Reading the interface of a minibinder for UPF0102 protein C2142_12835

The starting design is an 88-residue minibinder that rests against its target, UPF0102 protein C2142_12835, through an N-terminal loop, its first helix and the region where its fourth helix begins. All structures here are computed, and each binding outcome is a prediction from the modeled interface, not a measurement.

Target sequence: MRAGGEEPGRGKAGTGRGTNNALGRYGERVAARRLAEAGLRILDRNWRCVEGELDIVALDGDTLAVCEVKTRSERGFQQPSEAIDRAKAARLQRLAERWMAERWPGHFARLAGPGYQPAPADPQWPPVPPGGVRIDLVAVINRVRGAASVDHLRGVV

Starting binder sequence: PRRFFRLPQERAKRAYKAVLVRAVKMQPDPRAILARVEASSTEEGFDILLALLPEAGAPFARGFIRTLSPEQRREFLRETVRDAYAAA

Folding the sequences together gives this model.
Amino acid sequence: MRAGGEEPGRGKAGTGRGTNNALGRYGERVAARRLAEAGLRILDRNWRCVEGELDIVALDGDTLAVCEVKTRSERGFQQPSEAIDRAKAARLQRLAERWMAERWPGHFARLAGPGYQPAPADPQWPPVPPGGVRIDLVAVINRVRGAASVDHLRGVV
Amino acid sequence: PRRFFRLPQERAKRAYKAVLVRAVKMQPDPRAILARVEASSTEEGFDILLALLPEAGAPFARGFIRTLSPEQRREFLRETVRDAYAAA
């Protein structure tokens, strides 16, 4: 049961912004489902720290994919680009590095399985993913009719 | 596609060797497994060892092995078997 310890809604009154938040949450759920159906293992969703937020962190085989989700309505304004600019890419990279420090050890332990013991004298534990870290874009178009359109663009930066 | 973390090969080799050695040690009869690996080709030997890992973890070790040349794979297998015998 969630206690109301946080102040709700310091932003603008719930006008079109509330609808946009719902569209974004929907788009993220669609993206996560589509990634899982494609065989990726979802590790975290909506991971936040003091420096920002990562939408989806997933494993694509031996590669850690930091997936930025961009959702738009089919009836909305034409989007100029699906690219992630350099400033956003740099921010996502810094956030991924923090996620690796804070979250990756626990995830690796689960993936290594029973009997895994960290090697405290080995500074290389846990090993980083052999495929490295990749930044992906998942473009979701919510349609007036029918299922959402999802396009997963690997390694966009 | 670009990637911004690189796995230092020497450090990765030590880490994945330790993972495989432990997987062998956890088996009921480690020496029988190692004998099978020694009797196999390099590729078959790795297949035997990778099968000991949890399904979710095997792709990591396989990914590392794929970064090695054929000569490096033979050396890595030899070292892994040697260390596993010493640990058993």

The binder's N-terminal loop runs beside the target strand around Val133, with binder Phe4 and Phe5 reaching toward a neighboring helix. The binder's first helix lies along a proline-rich target loop that includes Gly115, Gln124 and Pro127. From the fourth helix, binder Phe60 meets a hydrophobic cluster around target Trp104. Each variant is made from, and compared with, the best design so far, called the parent.

1. Binder Phe4 lies against target Gln93, Ala96, Val133 and Ile135, and shares a backbone hydrogen bond with Val133. What does p.Phe4Lys do? Prediction: the change is expected to reduce affinity, and Phe4 stays. The variant cannot be placed reliably on the target, so its contacts are unknown. A likely explanation is that a flexible, charged lysine is a poor substitute for an aromatic ring on this largely nonpolar patch.

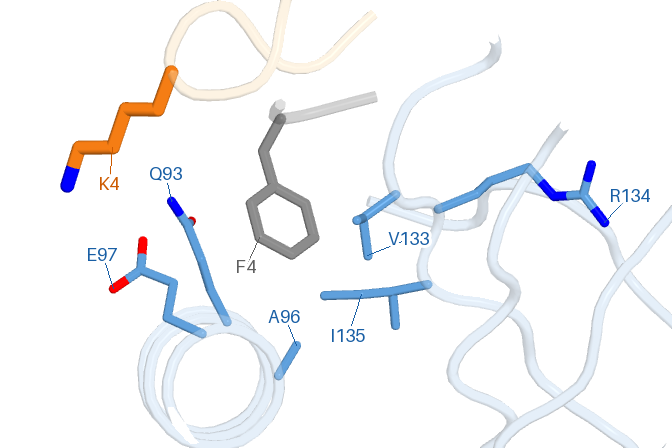
The p.Phe4Lys variant laid onto the parent's pose, with the old side chain gray, the new one orange and target residues, including Gln93, Ala96, Val133 and Ile135, blue. In every panel, a dashed line is a polar contact in that particular model; the discussion ignores those that don't recur across predictions.

2. In the binder's first helix, Arg22 donates a hydrogen bond to the backbone of target Gly115 and touches both Gly115 and Gln117. How does p.Arg22Gly fare? Prediction: predicted affinity rises sharply, and this variant becomes the parent. Gly22 only grazes target Gly115 and Tyr116, but contacts appear elsewhere: binder Ala18 with target Tyr116, binder Met26 with target Gly115, and binder Phe60 with target Asp62. The long arginine probably holds the helix away from the target loop, and removing it lets the surfaces settle together.

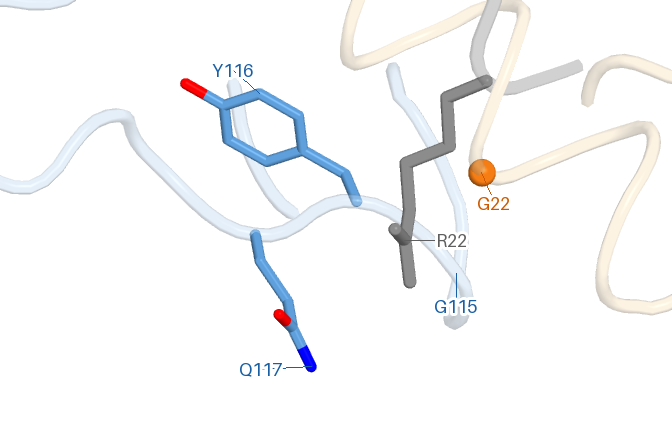
The p.Arg22Gly change beside target Gly115, Tyr116 and Gln117.

3. One helical turn earlier, binder Ala18 now rests on target Tyr116. What follows from p.Ala18Phe? Prediction: the variant scores below the parent, which keeps its alanine. The phenylalanine still meets Tyr116 and also reaches target Ala119, so the contacts alone do not explain the decline. Perhaps a large ring is awkward to accommodate where the helix and loop approach so closely.

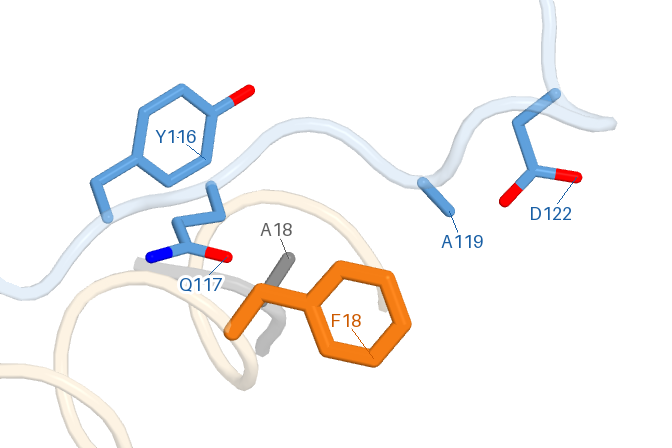
The p.Ala18Phe change with target Tyr116, Gln117, Ala119 and Asp122.

4. Binder Pro8 sits in the loop leading to the first helix and has no lasting contact with the target. What is the effect of p.Pro8Asp? Prediction: the change is expected to enhance affinity, and it is carried forward. Asp8 has no lasting contact either, yet binder Ala12 now meets target Pro127, and binder Pro59 meets target Gly61. The benefit seems indirect. Replacing proline may free the backbone to adjust, and aspartate is often favorable just ahead of a helix.

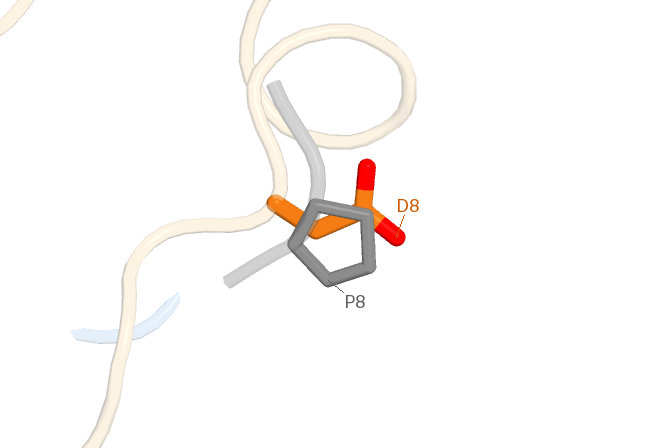
The p.Pro8Asp change, with no target residue near enough to be drawn.

5. In the N-terminal loop, binder Phe5 touches target Glu97, Met100, Val128 and Val133. How does p.Phe5Met compare? Prediction: predicted affinity is about the same, and the parent is retained. Methionine reaches the same target residues, as might be expected of a flexible hydrophobic side chain of broadly similar size.

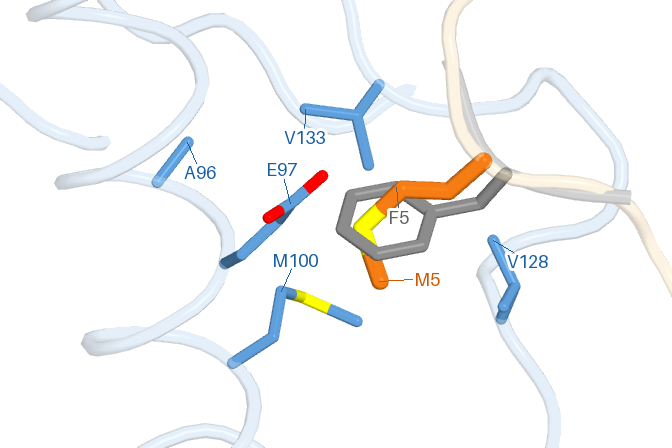
The p.Phe5Met change among target Ala96, Glu97, Met100, Val128 and Val133.

6. With binder Phe5 still against target Glu97, Met100, Val128 and Val133, what does p.Phe5Arg do? Prediction: the change is predicted to be harmless, though it brings no gain and is not kept. Arg5 makes no persistent contact, while the neighboring binder Phe4 picks up target Glu97. That may offer some compensation, but the two variants together suggest that the packing at position 5 contributes little overall.

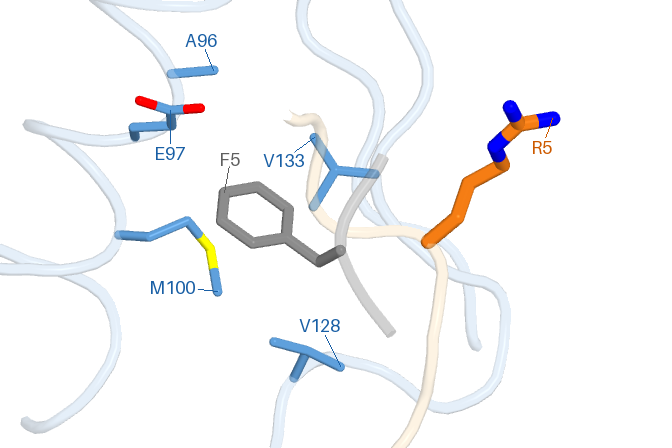
The p.Phe5Arg change shown with target Ala96, Glu97, Met100, Val128 and Val133.

7. Early in the fourth helix, binder Ala56 touches target Arg41. What comes of p.Ala56Trp? Prediction: the variant scores about level with the parent, so alanine remains. Tryptophan keeps the contact with Arg41 and adds target Leu40. There appears to be room for a large side chain here, but little reward for filling it.

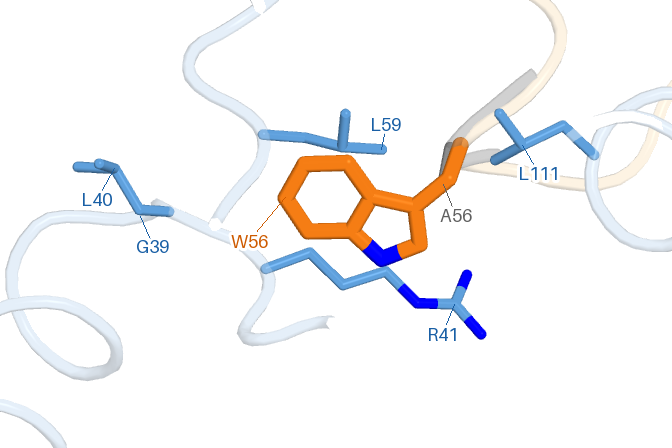
The p.Ala56Trp change near target Gly39, Leu40, Arg41, Leu59 and Leu111.

8. In the current parent, binder Arg2 is linked to target Val157 by a hydrogen bond between their backbones. How does the charge reversal p.Arg2Asp play out? Prediction: the predicted effect is neutral, and the parent stands. Asp2 has no stable contact with the target. Neither the positive charge nor that hydrogen bond seems essential, perhaps because the end of the chain is loosely held.

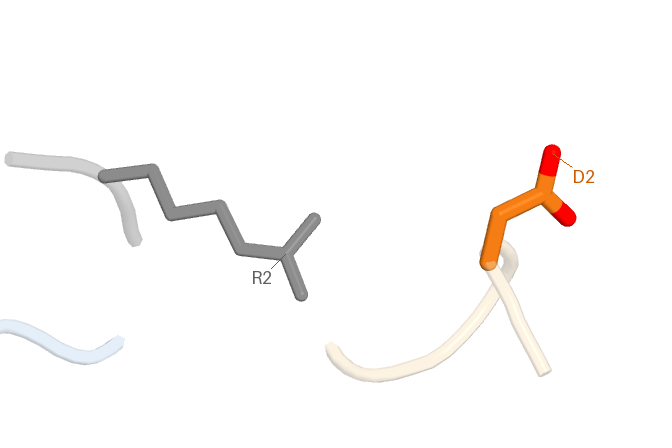
The p.Arg2Asp change with the parent laid onto the variant's pose and no target residue close enough to show.

9. Binder Phe60 nestles among target Leu59, Asp62, Trp104, Leu111, Pro129 and Pro130. What happens with p.Phe60Leu? Prediction: the change is predicted to be helpful, and Leu60 joins Gly22 and Asp8 in the parent. Leucine keeps all of these partners except Pro130. Its smaller, branched side chain may fit the cluster more comfortably than a rigid ring while remaining hydrophobic, although the contacts do not establish this.

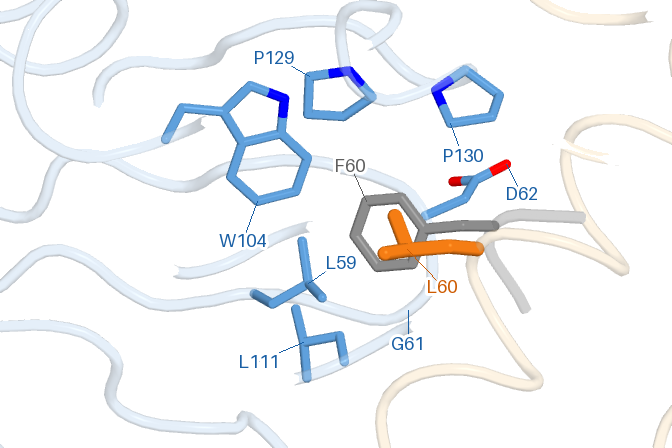
The p.Phe60Leu change with target residues including Leu59, Asp62, Trp104, Leu111, Pro129 and Pro130.

10. On the first helix, binder Ala15 lies against target Pro127. Where does p.Ala15Ile leave the design? Prediction: expected affinity hardly moves, and the change is set aside. Isoleucine touches target Phe108 and Tyr116 as well as Pro127. Meanwhile, binder Pro1 loses its contact with target Gly155, and binder Arg3 loses its hydrogen bond to target Gly131 and moves away from the like charge of target Arg134. The local gains and the shifts at the N-terminus may roughly cancel.

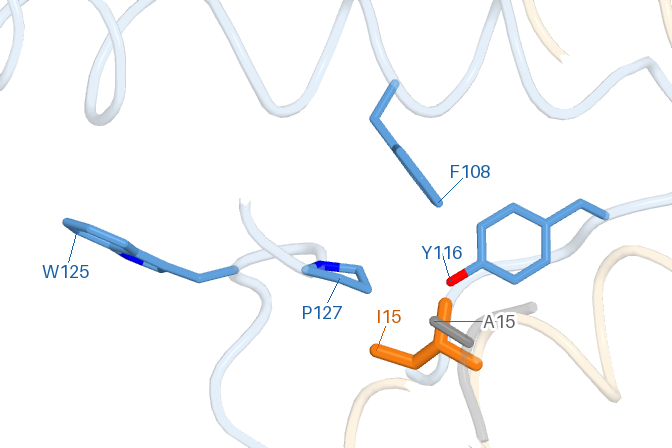
The p.Ala15Ile change beside target Phe108, Tyr116, Trp125 and Pro127.

11. Binder Leu60 contacts target Leu59, Asp62, Trp104, Leu111 and Pro129. What does p.Leu60Arg bring? Prediction: predicted affinity falls steeply, and leucine is retained. No dependable bound arrangement emerges, so the arginine's contacts cannot be assigned. Although Asp62 offers an opposite charge, the site is mostly nonpolar, and burying a charged group there probably costs too much. That reading fits both phenylalanine and leucine faring better at this position.

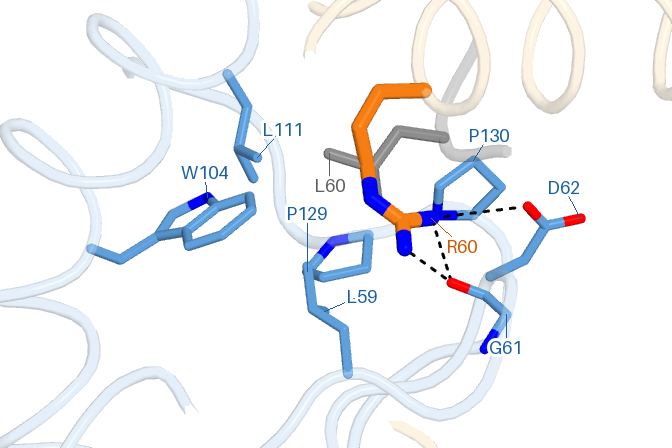
The p.Leu60Arg change with target residues including Leu59, Asp62, Trp104, Leu111 and Pro129.

12. Binder Arg2 now forms a hydrogen bond with target Gln93 in addition to its backbone link with target Val157. What is the result of p.Arg2Tyr? Prediction: the variant scores much like the parent and is not adopted. Tyrosine gives up both bonds and leans on target Val133, while binder Pro1 parts from target Gly155. With basic, acidic and aromatic residues all performing similarly, position 2 appears permissive.

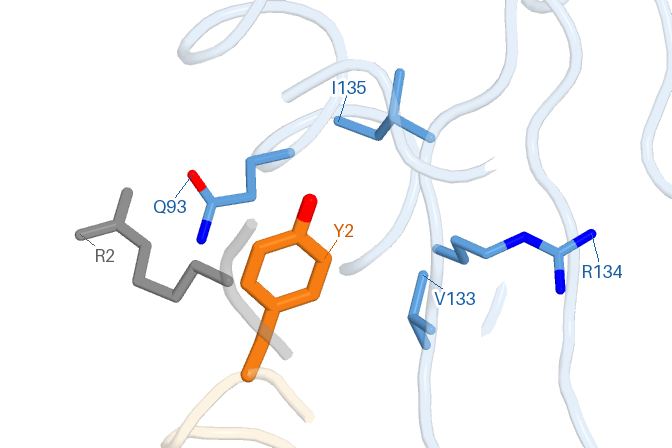
The p.Arg2Tyr change near target Gln93, Val133, Arg134 and Ile135, with the parent laid onto the variant's pose.

13. Binder Gly22 lightly brushes target Gly115 and Tyr116. How does the design respond to p.Gly22Ser? Prediction: the predicted effect is negative, so glycine stays. Serine forms hydrogen bonds to the backbones of both target residues and presses against Tyr116, contacts that look attractive in isolation. Since arginine also makes a hydrogen bond here and also trails glycine, the likeliest inference is that close approach matters more, and even a small side chain interferes.

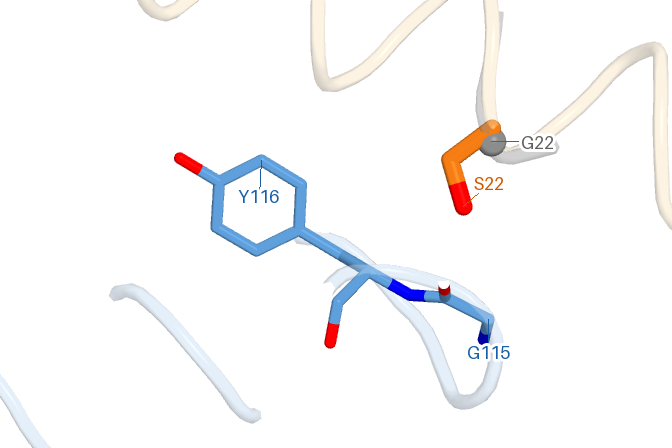
The p.Gly22Ser change next to target Gly115 and Tyr116.

14. Near the start of the first helix, binder Arg11 rests on target Asp122 and Gln124. What does p.Arg11Phe do? Prediction: the change is expected to leave affinity about where it is, and Arg11 remains. The ring keeps both partners and extends to target Trp125, Pro126 and Pro127, while binder Asp8 gains a contact with target Gln124. The broader packing may only make up for the loss of a positive charge near Asp122.

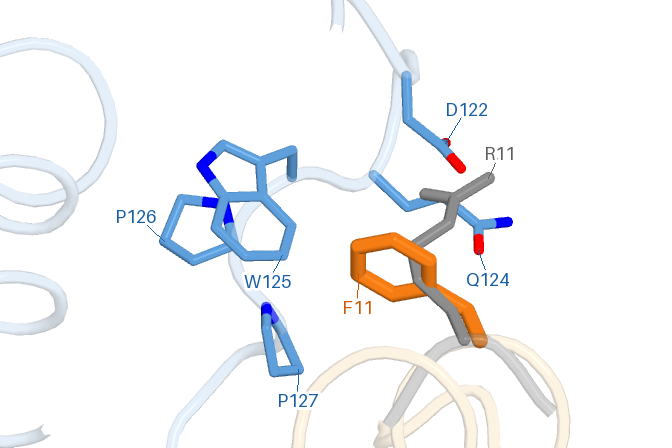
The p.Arg11Phe change along target Asp122, Gln124, Trp125, Pro126 and Pro127.

15. Farther along that helix, binder Lys25 makes only glancing contact with target Gly115 and Gln117. How does p.Lys25Leu turn out? Prediction: predicted affinity holds roughly steady, and the parent is unchanged. Leucine finds no consistent partner, which suggests that this position lies at the margin of the interface.

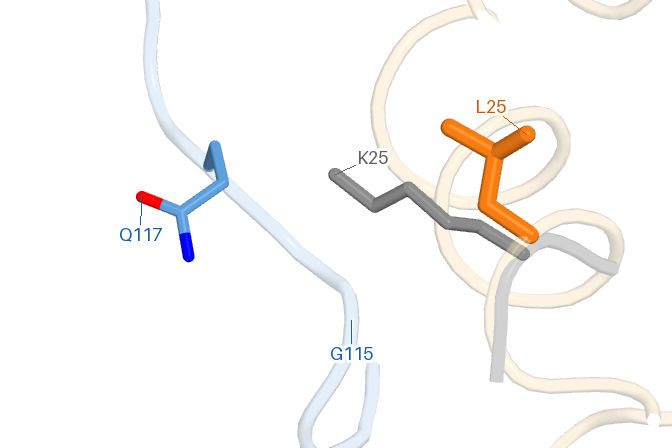
The p.Lys25Leu change with target Gly115 and Gln117.

16. In the N-terminal loop, binder Arg3 donates a hydrogen bond to the backbone of target Gly131 and sits near the positive charge of target Arg134. What follows from p.Arg3Val? Prediction: the change is predicted to be neither helpful nor harmful, and it is not carried forward. Valine instead touches target Gln93. Losing the hydrogen bond may be balanced by this new contact and by relief from charge repulsion.

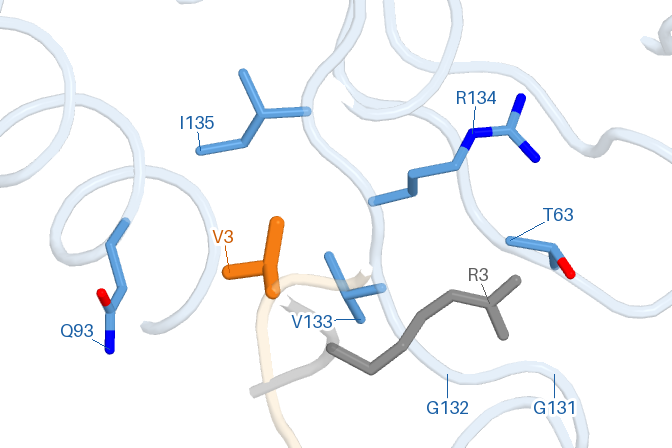
The p.Arg3Val change with target residues including Thr63, Gln93, Gly131 and Arg134.

The best design overall is p.Pro8Asp + p.Arg22Gly + p.Phe60Leu, reached in variant 9. Its predicted affinity is far above that of the starting design, and its interface is modeled with confidence.

Final binder sequence: PRRFFRLDQERAKRAYKAVLVGAVKMQPDPRAILARVEASSTEEGFDILLALLPEAGAPLARGFIRTLSPEQRREFLRETVRDAYAAA

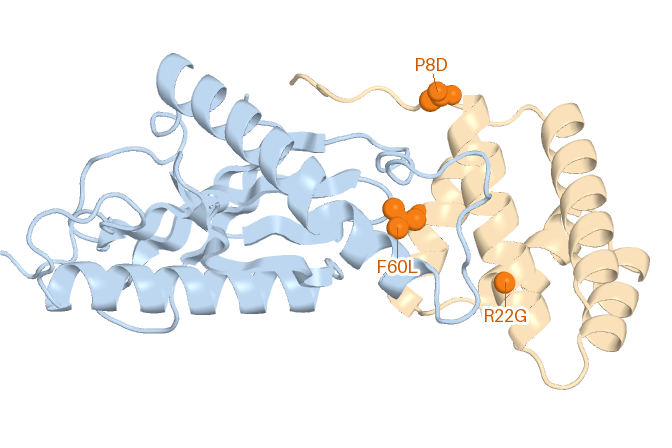
The whole final complex, with the target pale blue, the binder pale orange and the changes p.Pro8Asp + p.Arg22Gly + p.Phe60Leu marked by orange spheres.

Against this target, the predictions favor two hydrophobic anchors and a closely seated first helix. One anchor is binder Phe4, on the patch formed by target Gln93, Ala96, Val133 and Ile135. The other is binder position 60, among target Leu59, Trp104, Leu111 and Pro129, where leucine is preferred to phenylalanine. Where the first helix passes target Gly115 and Tyr116, the models favor very small residues, with glycine at binder position 22 and alanine at 18. Binder Tyr16, Val19 and Met26 add packing, and binder Arg14 forms a salt bridge with target Asp122, though no variant tests these residues. Ahead of the helix, aspartate is preferred to proline at binder position 8, apparently for indirect reasons.

Binder positions 2, 3, 5, 11, 15, 25 and 56 accept the changes tried with little predicted effect, even when contacts are gained or lost. The predictions argue against a positive charge at either anchor, a bulky ring at position 18, and a side chain at position 22, even one that offers hydrogen bonds.